Designing a minibinder against an Enterococcus DUF1642 protein: what each swap did at the interface

The target is a DUF1642 domain-containing protein from Enterococcus, and the sequence used here may be only one domain of it: MAKNELIEKWESKEGVPSYEISSFPVNPSLKGMYIAGYGVARKEILNDLKQLDEPKKVIFSHEEKFVADWLDGLKGRISDKKLSSGAAFMVFVGQQLECLYYNEYTLITDDVEGWLLHPENKVKLLNAIDNGYEV
The binder is a 66-residue minibinder, and its starting sequence was: SALERLQAKVRAAKDPKLREFMERKIDRQMAANGGTITEEQVELLETELEGLQEKIEARRRAARQQ

Co-folded model of the target and the binder:
């Protein structure tokens, strides 16, 4: 079952108990506790499903604009080819990072190389190519 | 084939160290794939070759202007 179908299923009121959750704390019965528990679980499942569908774009600061510019340049090279896979960009950047690690030829500019010396920036870069980025 | 076109472009590259690097990279990719290479992998290697040629030429141009 696709994610969209799961969200649609859980958003449906079909089969949802009819009692108000707000009356639960006063004098709960077994039926009232079941209805309240179902409502809480439904809300939590829906929140988790919607969060799974939201990509978190990486936000580059103005001081990091040169990283976004470099990524834009690599995207241009990829889009000029007969590459149909969204994963091609990730593979290409990953290969550049591997070549950098082994001190081989890369398309990485000197400023981006310096920025990548910090390990947290390596993670930020990979998240940017996976989720997208903005300045 | 796409591989034959890539290999021809590598042989035509002016920088001998770039040729050697790209030849090793093609060989490593084929070895990792059990002696084969996909069209997508060839296109990524061609993209890298073109970018590296541009980078080397830009550095040479900058050096001549000093």
């Amino acid at each position: 079952m696709a994610k969209n179908e799961l969200i649609e299923k859980w958003e449906s009121k079909e089969g949802v108990p009819s009692y108000e959750i707000s009356s639960f704390p006063v004098n709960p019965s077994l039926k009232g506790m079941y209805i309240a528990g179902y409502g809480v679980a439904r809300k939590e499942i829906l929140n988790d499903l919607k969060q799974l569908d939201e990509p978190k774009k990486v936000i580059f600061s103005h001081e990091e604009k040169f990283v976004a510019d470099w990524l834009d340049g690599l995207k241009g090279r990829i889009s000029d080819k007969k590459l149909s896979s969204g994963a091609a960009f990730m593979v290409f950047v990953g290969q550049q990072l591997e070549c950098l690690y082994y001190n081989e030829y890369t398309l990485i500019t000197d400023d981006v190389e310096g920025w990548l010396l910090h390990p947290e920036n390596k993670v930020k870069l990979l998240n940017a190519i996976d989720n997208g980025y903005e300045v | 084939s796409a591989l034959e076109r890539l290999q021809a472009k590598v042989r035509a590259a002016k920088d001998p160290k770039l040729r050697e690097f790209m030849e090793r990279k093609i060989d490593r990719q084929m070895a990792a794939n059990g002696g084969t290479i996909t069209e997508e992998q060839v296109e990524l290697l061609e993209t890298e070759l073109e970018g590296l040629q541009e980078k080397i030429e830009a550095r040479r141009r900058a050096a001549r202007q000093q």

The site on the target combined a greasy patch with a good deal of charge. Leu83, Ala88, Val91 and Phe92 supplied the greasy part, with Arg77 and Lys81 close by as positive charges. Further along lay Gln95, Gln96 and Cys99, then a loop running from Glu104 through Tyr105, Thr106 and Leu107 to Ile108.

The starting binder met this surface with its second and third helices. On helix 3, its Leu44 sat against the target's Leu83, Val91 and Phe92, and its Leu52 against Tyr105, Thr106 and Leu107. Its Glu46 and Glu50 both formed salt bridges with the target's Lys81, and its Glu54 formed one with Arg77. Its Lys55 hydrogen-bonded to the backbone of Thr106 and Ile108. On helix 2, its Lys17 and Phe21 lay against Tyr105, and its Arg28 formed a salt bridge with Glu104.

Structures and outcomes alike came from a computer model's prediction of the complex, and nothing here was tested at the bench. Each variant was compared with the running best, which at first was the starting design.

The first variant carried K17M + E46I, and its predicted affinity was much lower, so the running best did not change. Lys17 had rested against the target's Tyr105, while Glu46 had paired with Lys81. With both swaps in place the model no longer settled on a reliable arrangement of the complex, so there were no new contacts to read. Replacing Glu46 with isoleucine removed a negative charge that faced a positive one, which may have contributed, but this pair could not say which swap mattered.

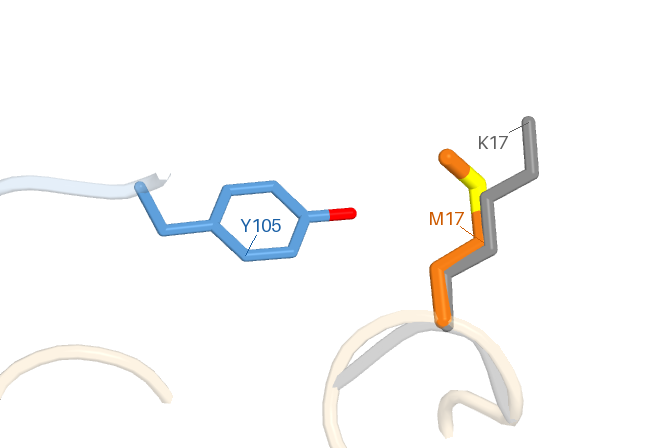
K17M on the binder, with the variant laid onto the earlier design's pose and the target's Tyr105 drawn; the old side chain is gray, the new one orange and the target's residues blue. Only one of the repeated predictions is pictured each time, with dashes for its possible hydrogen bonds; some don't hold up in repeat predictions, and the text doesn't count them.

Next came E43S + T47I. The predicted effect was positive, and both swaps were carried forward into a new running best. At position 43, glutamate and serine alike touched the target's Leu83. At position 47, threonine had met Arg77 and Phe92, and isoleucine reached those two plus Ile78 and Lys81. A larger, greasier side chain plausibly suited that mixed patch better, though the two swaps arrived together and the credit cannot be divided. One less welcome change was that the binder's Lys9 now sat near Lys81, like charge facing like.

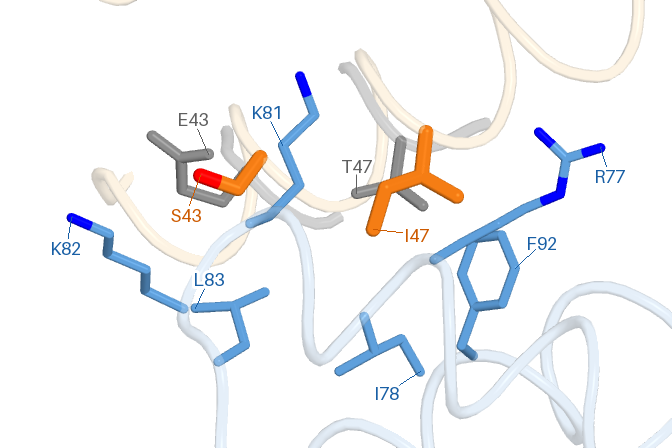
T47I and E43S on the binder, with the target's Arg77, Ile78, Lys81, Lys82, Leu83 and Phe92 drawn.

The third variant was E48K, and predicted affinity fell a long way. The running best was kept. Glu48 had been lying against the target's Phe92. With lysine there, the model again gave no arrangement it could stand behind, so the new contacts could not be read. The swap reversed the charge on a helix whose neighboring glutamates faced Lys81 and Arg77, and added positive charge near those residues may have been unwelcome.

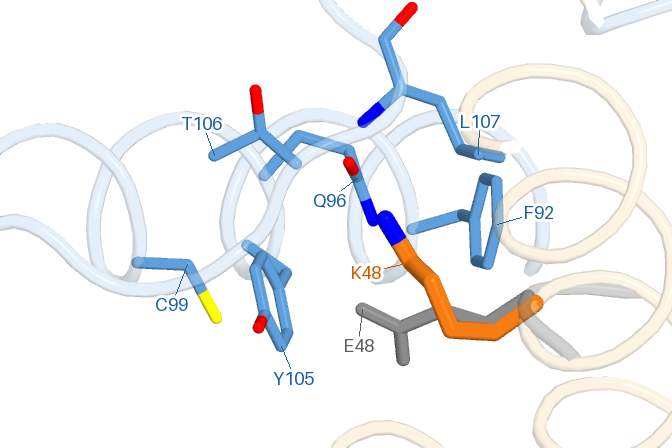
E48K on the binder, with the variant laid onto the earlier design's pose and the target's Phe92, Gln96, Cys99, Tyr105, Thr106 and Leu107 drawn.

R28K followed, and predicted affinity was essentially unchanged, so the swap was not kept. Arg28 had formed a salt bridge with the target's Glu104. Lysine kept the positive charge but lost that bridge, making only a faint contact with Glu98 instead. The bridge therefore seemed to contribute little to the prediction.

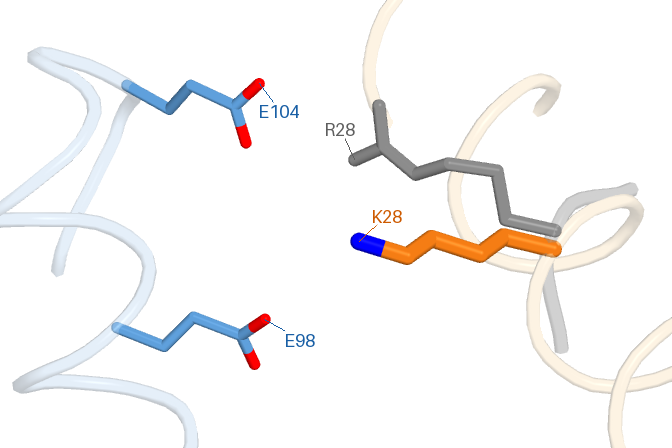
R28K on the binder, with the target's Glu98 and Glu104 drawn.

Then came E50P, with no clear predicted effect in either direction, and the running best stood. This is a surprising one, because proline usually disfavors the middle of a helix, and the swap also removed Glu50's salt bridge with the target's Lys81. Proline itself held no lasting contact. Elsewhere, the binder's Phe21 now touched Cys99 and its Glu48 touched Leu107, which may have offset the loss, but the contacts do not settle the matter.

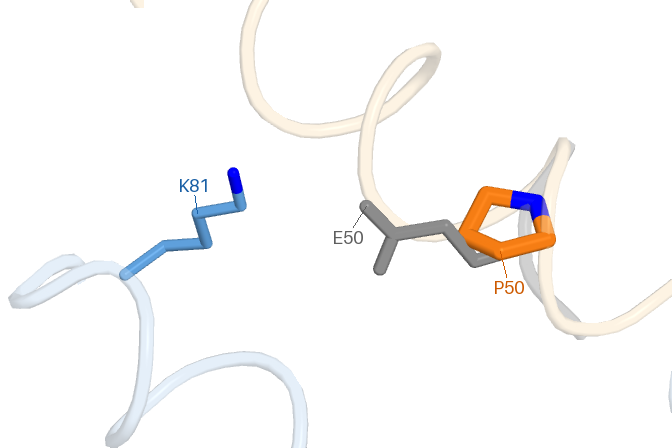
E50P on the binder, with the target's Lys81 drawn.

At the center of the greasy patch, L44F was tried, and the predicted effect was negative. Leucine stayed. In the running best, Leu44 lay against the target's Leu83 and Phe92. Phenylalanine touched both and added Ala88 and Val91, so by contacts alone it looked like an improvement. However, the binder's Glu48 lost its place against Phe92. The bulkier ring may have been a poorer fit in this spot, a reminder that more contacts need not mean a better predicted interface.

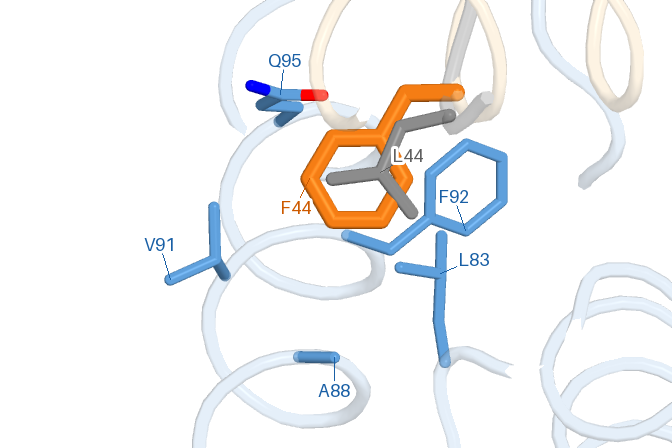
L44F on the binder, with the target's Leu83, Ala88, Val91, Phe92 and Gln95 drawn.

S43G left predicted affinity about where it was, and serine was retained. Ser43 had rested against the target's Leu83, and glycine, with no side chain to offer, made only a slight contact there. The contact from Ser43 was probably worth little in the prediction.

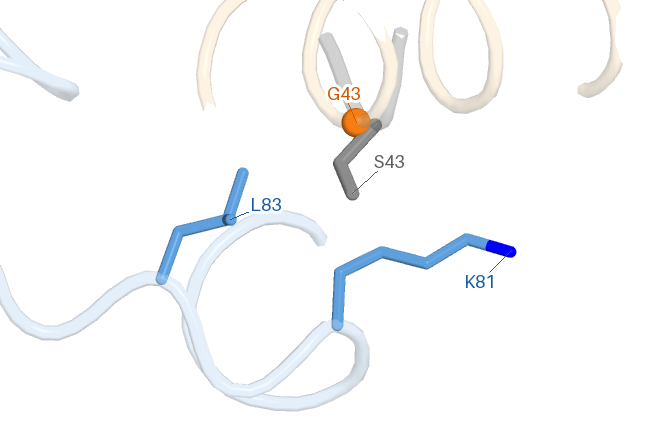
S43G on the binder, with the target's Lys81 and Leu83 drawn.

With K25R, predicted affinity was higher, and arginine joined the running best. Lys25 had scarcely met the target's Cys99. Arg25 formed a hydrogen bond to Gln95. Both side chains are positively charged, so the gain probably came from arginine's larger head group, which has more ways to hydrogen-bond, rather than from charge itself.

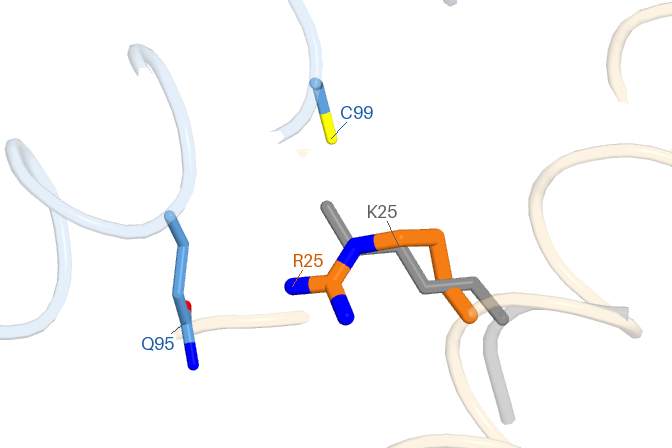
K25R on the binder, with the target's Gln95 and Cys99 drawn.

Position 48 came up again, this time as E48Q. The predicted effect was positive, and glutamine was carried forward. Glu48 had made only light contact with the target's Phe92, Gln96, Cys99 and Leu107. Gln48 formed a hydrogen bond to Gln96 and lay firmly against Leu107. A neutral, polar side chain of nearly the same size seemed to suit this stretch better than a charged one. There was a cost, since Arg25 lost its hydrogen bond to Gln95, yet the overall prediction still improved.

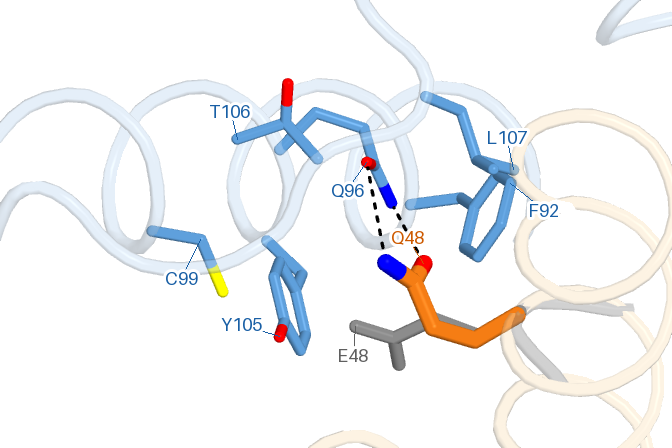
E48Q on the binder, with the target's Phe92, Gln96, Cys99, Tyr105, Thr106 and Leu107 drawn.

R28E put a negative charge where Arg28 had formed its salt bridge with the target's Glu104. Predicted affinity barely moved, and arginine was kept. Glutamate held no lasting contact with the target, as might be expected with like charges facing each other. Together with the earlier lysine swap, this suggested that position 28 had little influence on the prediction.

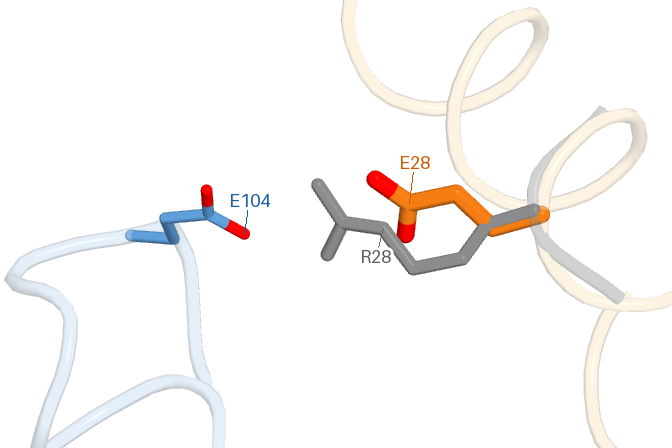
R28E on the binder, with the target's Glu104 drawn.

K17M then appeared by itself, and its predicted effect was close to neutral, so lysine remained. Both Lys17 and Met17 rested against the target's Tyr105, and either side chain is long enough to do so. This sheds some light on the first variant: methionine alone did no evident harm here, which shifts suspicion toward E46I or the combination. The background had changed in between, so that remains an inference.

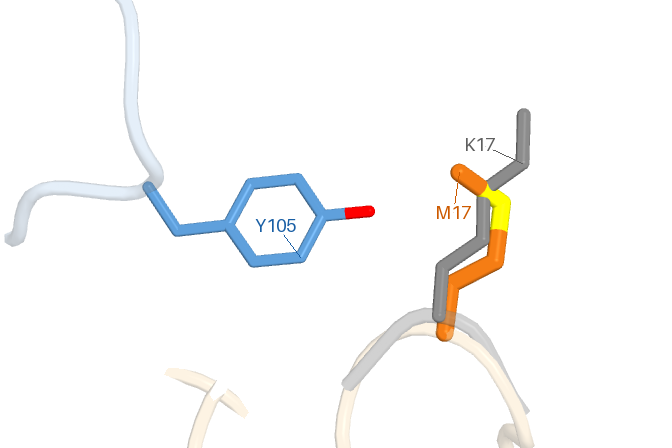
K17M on the binder, with the target's Tyr105 drawn.

R59K, near the end of helix 3, made no real difference to predicted affinity and was not carried forward. Arg59 had only grazed the target's Asp110, and Lys59 held no lasting contact at all. With so little contact to begin with, there was probably little to lose.

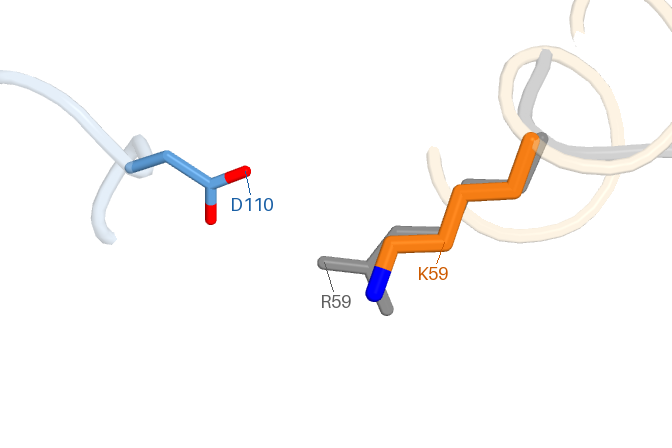
R59K on the binder, with the target's Asp110 drawn.

For Q48T, predicted affinity was lower, and glutamine stayed in the running best. Gln48 had hydrogen-bonded to the target's Gln96 and lain against Leu107. Thr48 is also polar and uncharged, but it is shorter, and it made only light contact with Phe92, Gln96 and Leu107. Length as well as polarity appeared to matter here.

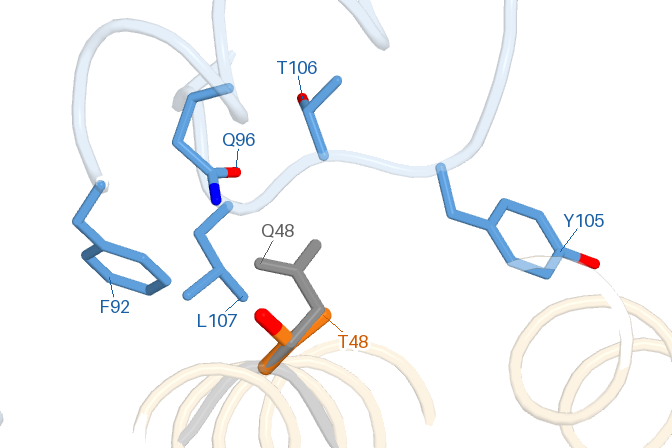
Q48T on the binder, with the target's Phe92, Gln96, Tyr105, Thr106 and Leu107 drawn.

F21Y had a predicted effect near zero, and phenylalanine was kept. Phe21 had sat against the target's Cys99, Glu104 and Tyr105. Tyr21 stayed against Glu104 and Tyr105 and added a hydrogen bond to Glu104, but gave up Cys99. Around it, the binder's Glu46 came to rest against Lys81 and its Gln48 bonded to the backbone of Tyr105, while Lys17 lost its contact with Tyr105. The aromatic ring was preserved, and the gains and losses seemed roughly to cancel.

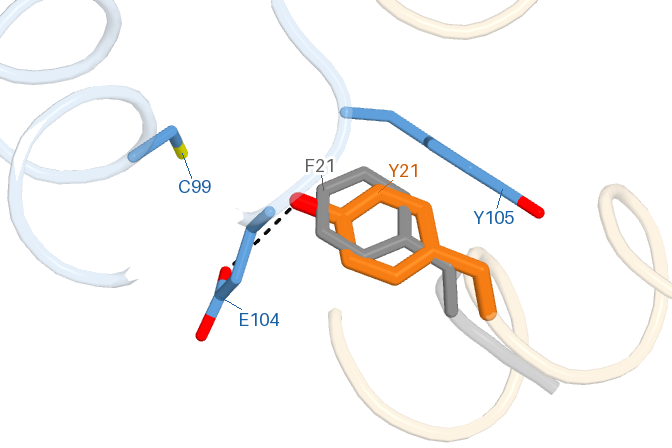
F21Y on the binder, with the target's Cys99, Glu104 and Tyr105 drawn.

K17R likewise left the prediction about level, and lysine stayed. Arg17 rested against the target's Tyr105 just as Lys17 had. Lysine, methionine and arginine had now all kept that contact without a clear difference, so a long side chain seemed sufficient, with or without a charge.

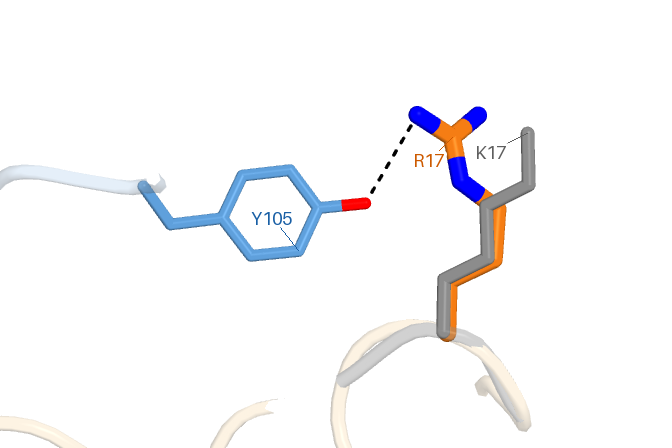
K17R on the binder, with the target's Tyr105 drawn.

Another pair, E20Q + S43L, brought no appreciable change in predicted affinity, and neither swap was adopted. Residue 20 had no lasting contact with the target as glutamate or as glutamine. At position 43, leucine touched the target's Leu83, as serine had, and the binder's Glu46 additionally lay against Lys81. The larger greasy side chain brought no visible benefit, although a small effect from one swap could have hidden one from the other.

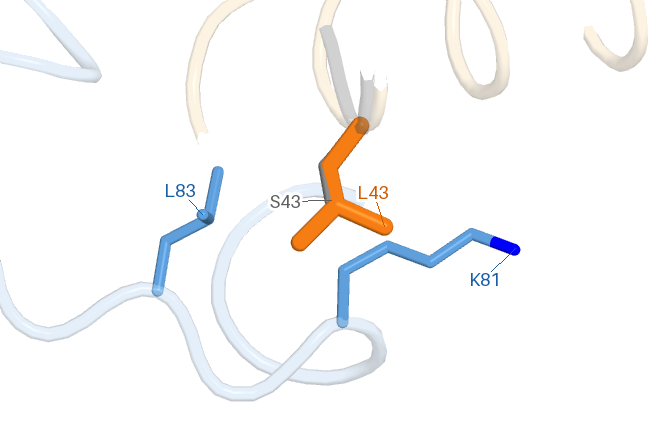
S43L on the binder, with the target's Lys81 and Leu83 drawn.

F21K + E40A sent predicted affinity sharply down, and the running best was untouched. Phe21 had covered the target's Cys99, Glu104 and Tyr105, whereas Lys21 kept only Tyr105. Glu40 had rested against Leu83, and Ala40 scarcely reached it. The binder's Arg25 gained a salt bridge with Glu104, which did not make up the difference. Losing the aromatic ring is a plausible cause, but the swaps were made together and neither can be blamed alone.

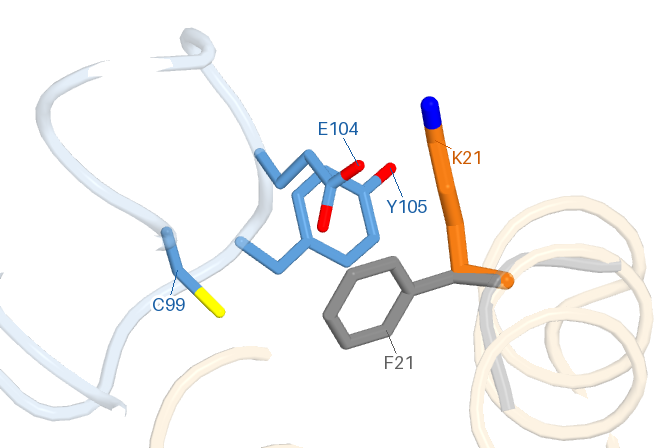
F21K on the binder, with the target's Cys99, Glu104 and Tyr105 drawn.

L52Y was also predicted to bind much more weakly, and leucine stayed. On paper its contacts were richer. Leu52 had met the target's Tyr105 and Leu107, while Tyr52 touched both, added Thr106 and hydrogen-bonded to the backbone of Tyr105. Lys17 lost Tyr105, but Leu18 gained it, and Gln48 reached Phe92 and Gln95. The contacts therefore do not explain the drop. Tyrosine's greater bulk may have strained the fit, though nothing in the contacts confirms it.

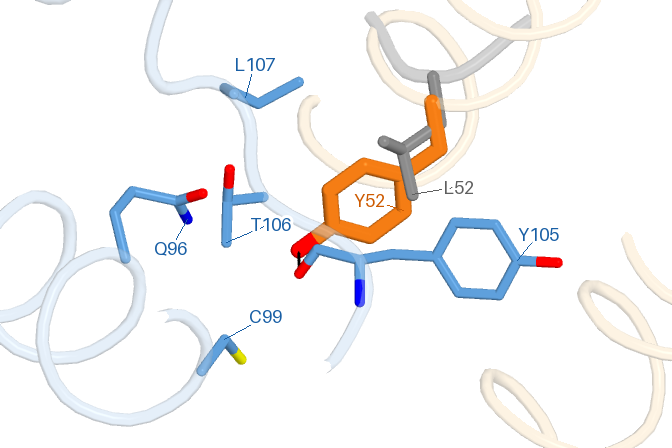
L52Y on the binder, with the target's Gln96, Cys99, Tyr105, Thr106 and Leu107 drawn.

That was the last variant. The overall best was the starting design with E43S, T47I, K25R and E48Q, and its predicted affinity was much higher than the start's: SALERLQAKVRAAKDPKLREFMERRIDRQMAANGGTITEEQVSLLEIQLEGLQEKIEARRRAARQQ

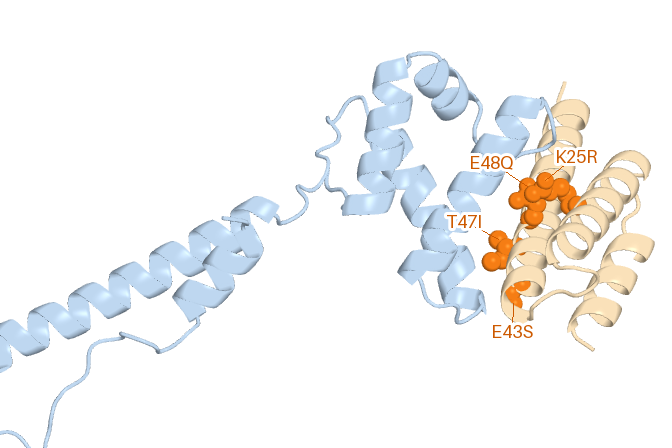
The whole final complex, with the target in pale blue, the binder in pale orange and the side chains that differ from the start as orange spheres.

What, then, does this target want from a binder? The predictions favor a greasy core on helix 3, with leucine at 44 against Leu83 and Phe92, and leucine at 52 against Tyr105 and Leu107. Larger aromatic side chains at either position gained contacts but lowered predicted affinity. Isoleucine at 47 looks well suited to the patch formed by Arg77, Ile78, Lys81 and Phe92, though it was only tested alongside E43S.

Position 48 gave the clearest lesson. The predictions favor glutamine, which is neutral, polar and long enough to bond with Gln96 and rest against Leu107. Glutamate and threonine did less well, and lysine did far worse.

On helix 2, an aromatic residue at 21 appears to suit Cys99, Glu104 and Tyr105. Phenylalanine and tyrosine were about equal, while lysine came with a large loss that it shared with E40A. Arginine was favored over lysine at 25, even though its bond to Gln95 did not last into the final design.

Negative charge facing Lys81 and Arg77 makes chemical sense, and Glu46, Glu50 and Glu54 supplied it. The evidence is uneven, however: losing Glu50 cost nothing evident, Glu46 was only replaced in a pair, and Glu54 was never changed. Positions 17, 28, 43 and 59 tolerated the single swaps tried there, so they offer room for other design needs. Above all, the predictions advise against adding bulk to the greasy core or positive charge at 48, and against judging a swap by its number of contacts alone.